Mutations in a minibinder against heparosan-N-sulfate-glucuronate 5-epimerase

The target was heparosan-N-sulfate-glucuronate 5-epimerase from Ditrysia, possibly a single domain of it.

Target sequence: MSQGHAISVLARAYHRSGRRVYLEAARRALRLLDVASHAGGVRALCLDRFIWYEEYPTTPPLFVLNGFIYTLLGLYDLHVIEGENSISTAKKMFDSGMISLKTLLPLFDTGSGSFYDLRHFTLGVSPNIARWDYHATHVNQLYLLAGLDDDPVFLNTAKRWEGYMQGKRAAHN

Starting binder sequence: MDFIDKLLEAFREFIYNGFSGSKEDRKDILKKAQEILKDAKENGDPKDSPSFQMFERLAQKLIKLIEEYEK

Here is the predicted structure of the unmutated complex.
Amino acid sequence: MSQGHAISVLARAYHRSGRRVYLEAARRALRLLDVASHAGGVRALCLDRFIWYEEYPTTPPLFVLNGFIYTLLGLYDLHVIEGENSISTAKKMFDSGMISLKTLLPLFDTGSGSFYDLRHFTLGVSPNIARWDYHATHVNQLYLLAGLDDDPVFLNTAKRWEGYMQGKRAAHN
Amino acid sequence: MDFIDKLLEAFREFIYNGFSGSKEDRKDILKKAQEILKDAKENGDPKDSPSFQMFERLAQKLIKLIEEYEK
């Protein structure tokens, strides 16, 4: 569905098959990530500073969390599959997005779950709180990122958000 | 801008440490958030900018979160 999920699938297909058609498709999808949403792409800037990759071009951007993380995982997969280029476009985009995520992740913590997006900050409307299945997706994604980046924020947040699902429910019932 | 960095760090401090920190720590975060919002309004940042509107809502939310936690 999202561009990031598509990139990860295509990168893995290239890895399994060796067929360059999958690599070339992943690279085409990557180029769309670097096109601003007002120009028909999915790149946005949170607070005019922090790069975000949306699932859909929206105006204004809503900063959807799960799609952004899928994009980062796809960029990492593509970087690994492309091998040891000293500087790759996928790696540069991954690094920029990881800076954004590390900085903005606390904004998604509700104290008992997570926000699906930041529409309450960008539009001033009611928050879109992630349902339990999307919150579980966020937890799994953060554990995956903790395997890719040494910053303790990913593992700590994954454990904290997992606790919202398990410890809070058990404590209240 | 330095306002944005300061506000996001204050959010991080509150979410990860202020809940478990001292009352004095939370008071300091609250004071920082209030000063950050005041400075941004006085320096004439564009009020119709979507990014500035988001910044204002973030600052107001942090202030509200800390105040509600102390109650």
């Amino acid at each position: 569905m999202s561009q990031g999920h598509a990139i990860s699938v295509l990168a893995r297909a290239y890895h399994r098959s060796g067929r360059r058609v999958y690599l070339e498709a992943a690279r085409r999808a990557l180029r769309l990530l670097d096109v601003a949403s007002h120009a028909g792409g999915v790149r946005a800037l949170c607070l005019d500073r922090f790069i975000w990759y949306e699932e859909y071009p929206t105006t204004p951007p809503l900063f959807v969390l799960n799609g952004f993380i899928y994009t980062l995982l796809g960029l990492y997969d593509l970087h690994v599959i492309e091998g040891e280029n000293s500087i790759s476009t996928a790696k540069k985009m991954f690094d920029s997005g990881m800076i954004s995520l590390k900085t903005l992740l606390p904004l998604f913590d509700t104290g008992s779950g997570s926000f699906y997006d930041l529409r309450h900050f960008t539009l001033g409307v009611s928050p879109n709180i992630a349902r339990w299945d999307y919150h579980a997706t966020h937890v799994n994604q953060l554990y995956l990122l903790a395997g890719l980046d040494d910053d303790p924020v990913f593992l700590n947040t994954a454990k904290r958000w997992e606790g919202y699902m398990q410890g809070k429910r058990a404590a209240h019932n | 801008m330095d306002f944005i960095d300061k506000l996001l760090e204050a959010f991080r401090e509150f979410i990860y440490n202020g809940f478990s920190g001292s009352k004095e720590d939370r008071k300091d975060i609250l004071k920082k958030a209030q000063e950050i919002l005041k400075d941004a309004k006085e320096n004439g940042d564009p009020k119709d900018s979507p990014s500035f509107q988001m910044f204002e809502r973030l600052a107001q939310k942090l202030i509200k979160l800390i105040e509600e936690y102390e109650k």

All structures, and all judgments of whether a mutation strengthened, weakened or maintained binding, came from computation rather than measurement.

In this model, K61F appeared to leave the binder better at binding the target. The original lysine, in the binder's third helix, lay against target F121, whereas the phenylalanine also reached target F115 and H120. A ring probably suited this aromatic patch better than a flexible, charged chain. The gain came despite lost hydrogen bonds from binder Y16 to target T157 and from binder S51 to the backbone of target D48. This variant became the running best.

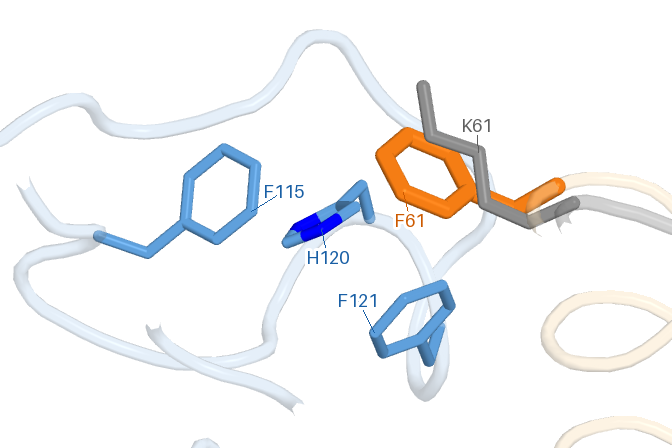
K61F beside target F115, H120 and F121, with the old side chain in gray, the new one in orange and target residues in blue. Here and below, any dashes link polar atoms that lie close in one sampled model; the text goes by what most predictions agree on, which may be fewer bonds.

F11A with I15K, compared with the running best, was predicted to reduce affinity sharply. In the binder's first helix, F11 had rested on target P106 and L107, but alanine only grazed L107. K15 kept the isoleucine's contacts with target P106, D109 and R160 and added a hydrogen bond to the D109 backbone. Loss of nonpolar surface may have outweighed that bond, although neither mutation could be blamed individually.

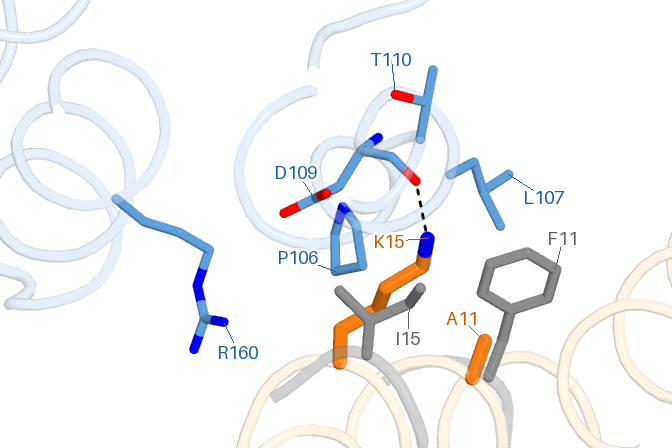
F11A and I15K with target P106, L107, D109 and R160.

Relative to the running best, I15T seemed to disfavor formation of the modelled complex. Like isoleucine, threonine touched target P106 and D109 and formed a backbone hydrogen bond to target R160, while nearby binder F11 lost contact with P106. The smaller, more polar side chain probably covered the proline less effectively.

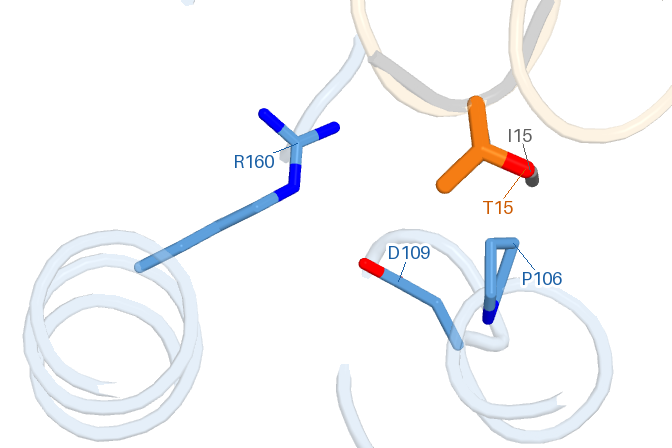
I15T with target P106, D109 and R160.

The predicted binding outcome for F52L, with the running best as the point of comparison, was a loss. Neither side chain at this third-helix position made lasting contact with the target, and binder S51 even regained its hydrogen bond to the backbone of target D48. The contacts did not explain the result, though the phenylalanine may have supported the binder's own fold.

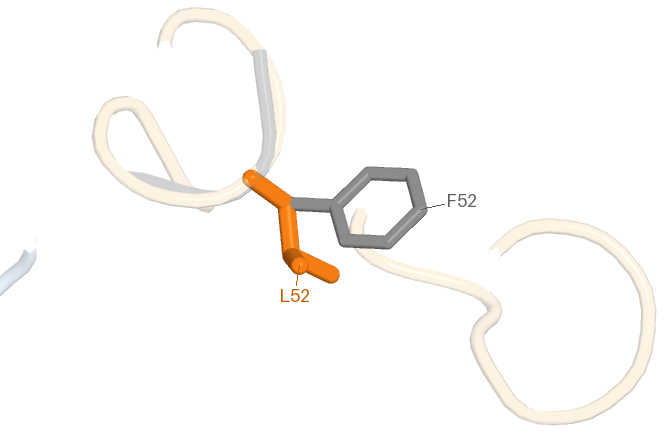
F52L, with no target residue near enough to be drawn.

With D2W and R57G made together, the binder was expected to bind much more weakly. Binder D2, in a loop near the N-terminus, had formed a salt bridge with target R49, and tryptophan found no stable partner. Binder R57, in the third helix, had hydrogen-bonded to the backbone of target F121 and T122 and lain against F121 and G124, whereas glycine scarcely reached F121. Either loss could have contributed, as could glycine's tendency to destabilize helices.

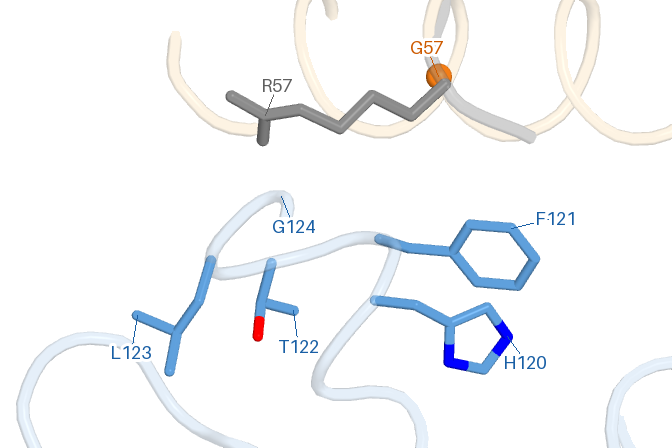
R57G with target F121, T122 and G124.

In this model, R57Y appeared to leave the binder far worse at binding the target. Tyrosine preserved the contacts with target F121 and G124 but made neither backbone hydrogen bond, and binder Y16 lost touch with target V153. Since both glycine and tyrosine gave up those bonds, arginine's ability to donate them from the end of a long chain probably mattered more than bulk.

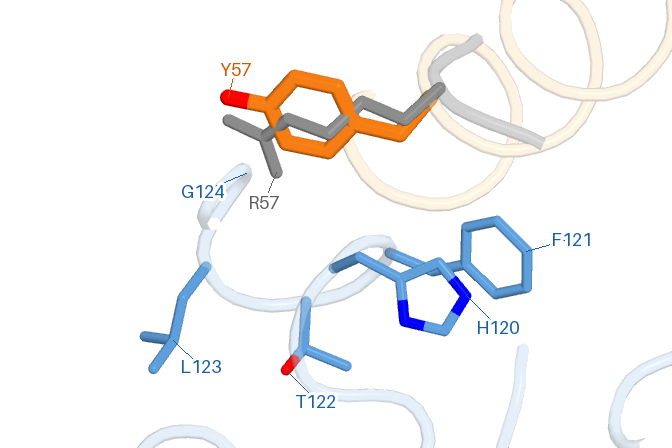
R57Y with target F121, T122 and G124.

R12Y with I15F, compared with the running best, was predicted to lower affinity greatly. Binder R12, in the first helix, had lain against target P106, which tyrosine only brushed. F15 retained the isoleucine's contacts and extended to target V153 and T157, while binder F19 came against target R160. These added contacts did not account for the loss, and the effects of the two mutations could not be separated.

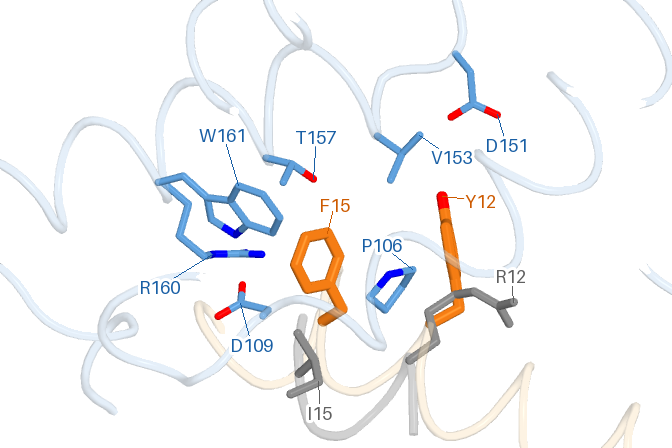
R12Y and I15F with target P106, D109, V153, T157 and R160.

Relative to the running best, F11V seemed to leave predicted complex formation about unchanged. Valine kept the contact with target P106 but not that with L107. Binder L8 also lost target L107, and binder Y16 lost target V153. An aromatic ring thus appeared dispensable at position 11, so the earlier loss with F11A and I15K may have reflected the still smaller alanine, the lysine, or both. The running best retained F11.

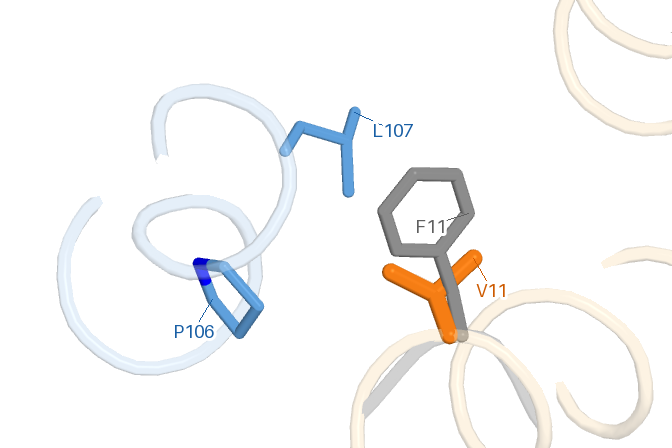
F11V with target P106 and L107.

The computed binding outcome for G21R with S51A, set against the running best, was essentially a wash. Binder position 21, in a loop, had no persistent target contact as glycine or arginine. In the third helix, A51 stayed against target L47 and D48 but lacked the serine's hydrogen bond to D48, while binder Y69 gained contact with target H172. The hydrogen bond seemed to contribute little, unless another change compensated. Neither mutation was kept.

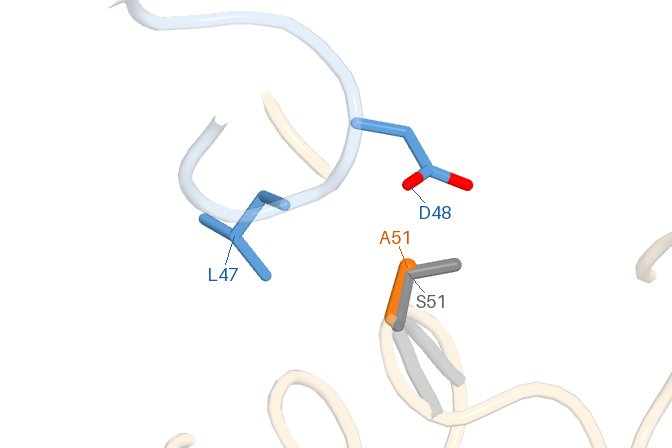
S51A with target L47 and D48.

With L8K and I15Q introduced, the binder was predicted to bind far worse. Binder L8, in the first helix, had occupied a hydrophobic patch formed by target L47, F50, L104 and L107, and binder I15 had rested on target P106 and D109. The variant could not be placed reliably on the target, so its contacts were unknown. Burying a charge in that patch would plausibly be costly, but the glutamine may also have contributed.

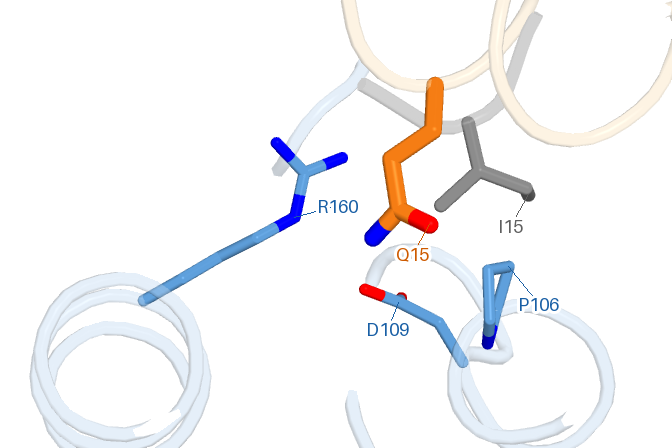
I15Q with target P106, D109 and R160, with the variant superimposed on the earlier design's pose.

In this model, Q53F with F55M appeared to weaken binding severely. Both positions lay in the binder's third helix, at the margin of the interface. Before and after mutation, residue 53 only skimmed target F121 and residue 55 only skimmed target L47, while binder Y69 gained contact with target H172. The contacts offered no explanation, and a disturbance of the binder's own packing was only a possibility.

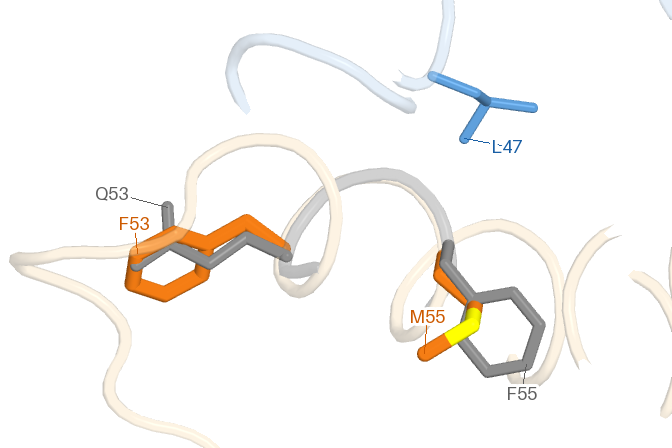
Q53F and F55M with target L47.

L58M with L65Q, compared with the running best, was predicted to enhance affinity. In the binder's third helix, L58 had touched target L107 and F121, and methionine kept both while also reaching target L47. Further along that helix, neither leucine nor glutamine at position 65 engaged the target consistently. Binder S51 recovered its hydrogen bond to the backbone of target D48, although binder L8 lost target L47 and L104, and binder F11 lost target P106. The flexible methionine may have fitted the hydrophobic surface better, but neither mutation was tested alone. Both joined K61F in the new running best.

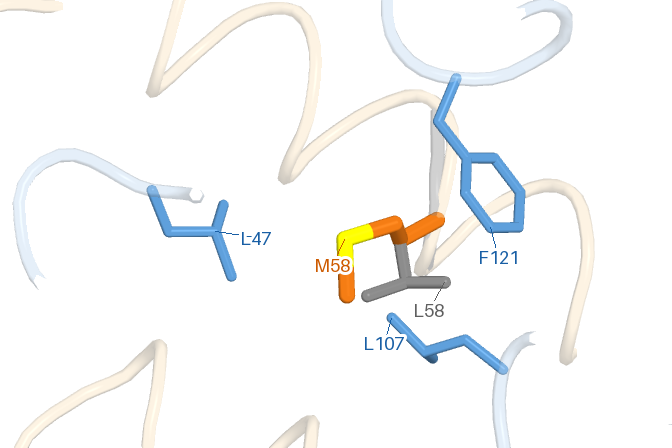
L58M with target L47, L107 and F121.

Relative to the running best, S51N seemed to have little effect on predicted complex formation. Asparagine remained against target L47 and D48 and still hydrogen-bonded to D48, but lacked the serine's additional bond to that residue's backbone. Together with the alanine variant, this suggested that the position tolerated small side chains with varied hydrogen bonding. Serine was retained.

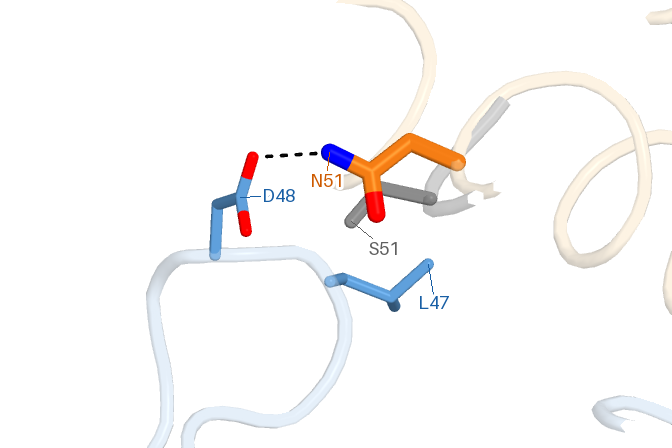
S51N with target L47 and D48.

The modelled binding outcome for F3V, with the running best as the reference, was neither a clear gain nor a clear loss. Neither residue at this first-helix position held a contact with the target, consistent with a minor role in binding. The mutation was not carried forward.

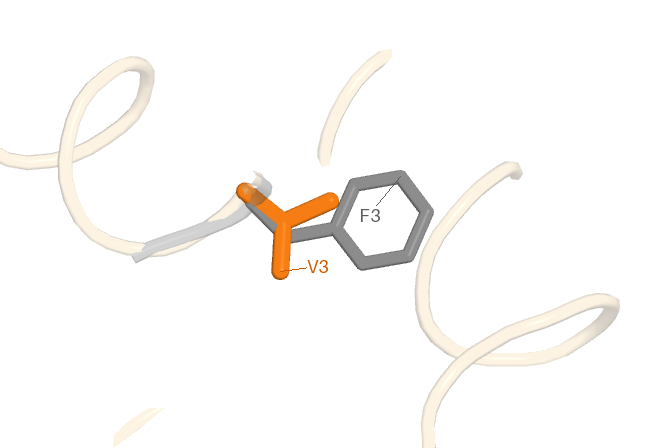
F3V, with no target residue within drawing range.

With M54F and Y69K made together, the binder was expected to bind about equally well. Binder M54, in the third helix, had nestled among target C46, L47, F63, F121 and T122, and phenylalanine kept these contacts and added target L118. Near the binder's C-terminus, lysine gave up the tyrosine's contact with target H172, and elsewhere binder L8 lost target L107. The pocket around position 54 apparently accommodated either large hydrophobic side chain. The running best was unchanged.

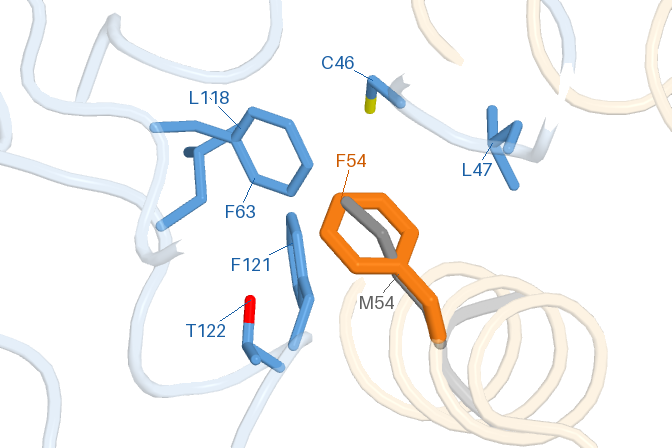
M54F with target C46, L47, F63, L118, F121 and T122.

In this model, G18A appeared to leave the binder no better or worse at binding the target. Neither glycine nor alanine at this first-helix position made sustained target contact, though binder S51 no longer pressed against target D48. There was apparently room for a methyl group but no evident benefit, and glycine was kept.

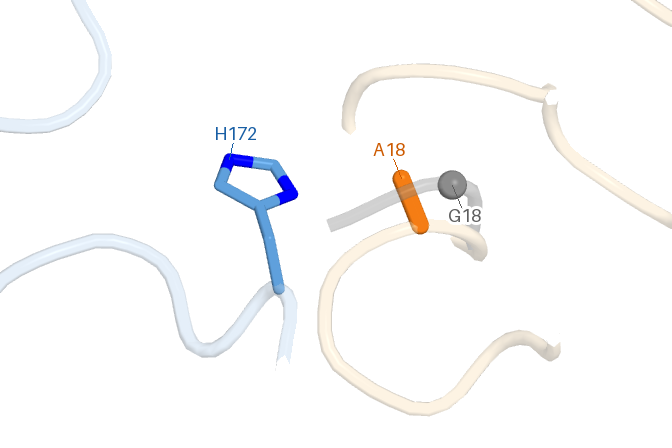
G18A with target H172.

I4T, compared with the running best, was predicted to roughly preserve affinity. Binder I4, early in the first helix, had touched target L47 and R49, and threonine retained only L47. This probably peripheral site accepted the same substitution that had been unfavorable at position 15. The mutation was not adopted.

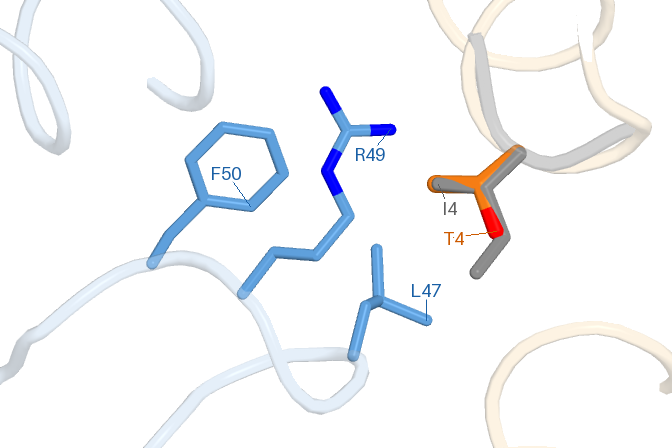
I4T with target L47 and R49.

Relative to the running best, Y69K alone seemed to leave formation of the predicted complex largely unaffected. This time the lysine, like the tyrosine, lay against target H172. Outcomes were similar with and without that contact, suggesting that it mattered little and that Y69K had not masked a large effect of M54F. Tyrosine was retained.

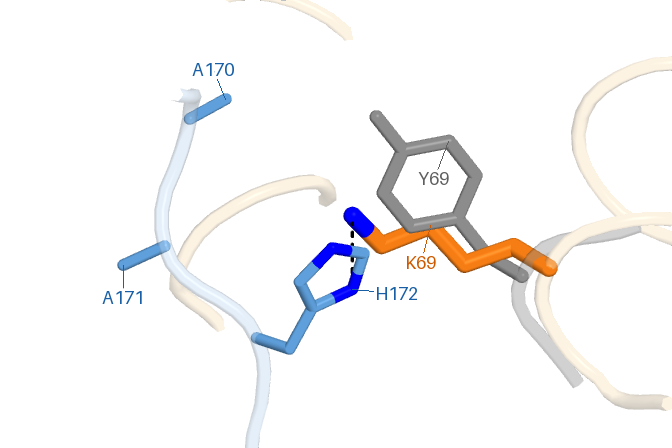
Y69K with target A170, A171 and H172.

The best design overall carried K61F, L58M and L65Q. It was predicted to bind better than the starting design, and its interface was modelled with confidence.

Final binder sequence: MDFIDKLLEAFREFIYNGFSGSKEDRKDILKKAQEILKDAKENGDPKDSPSFQMFERMAQFLIKQIEEYEK

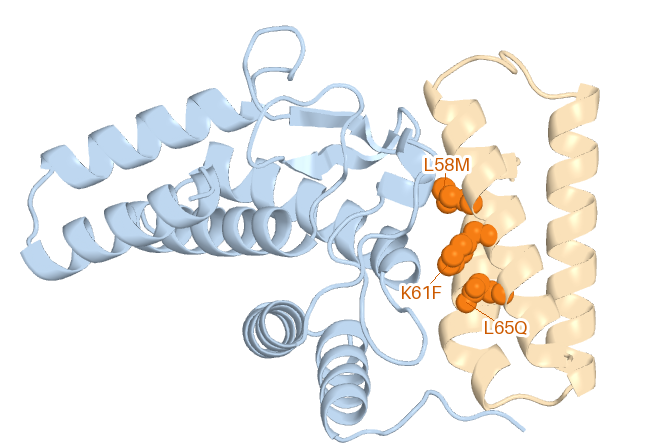
The final complex, with the target in pale blue, the binder in pale orange and side chains that differ from the start as orange spheres.

Overall, the predictions favored a binder whose first and third helices covered the target's hydrophobic surface around L47, L107 and F121. In the third helix, they favored phenylalanine at position 61 against target F115, H120 and F121, methionine or phenylalanine at 54, and methionine at 58, though the last was tested only alongside L65Q. Arginine at 57 appeared to be the key polar residue, bonding to the backbone of target F121 and T122. In the first helix, they favored isoleucine at 15 over target P106, phenylalanine or valine at 11, and, on less direct evidence, leucine at 8 against target F50 and L107. Binder D2 and D5 formed salt bridges with target R49, whose individual value was not established.

The predictions argued against removing the hydrogen bonds of binder R57, placing polar residues in the first helix's hydrophobic face at 8 and 15, or introducing aromatic residues at 12 and 15 together. They also disfavored F52L and the pairing of Q53F with F55M, so a residue with little target contact was not necessarily free to change. Binder positions 3, 4, 18, 21, 51 and 69 tolerated the substitutions tried, without a predicted gain.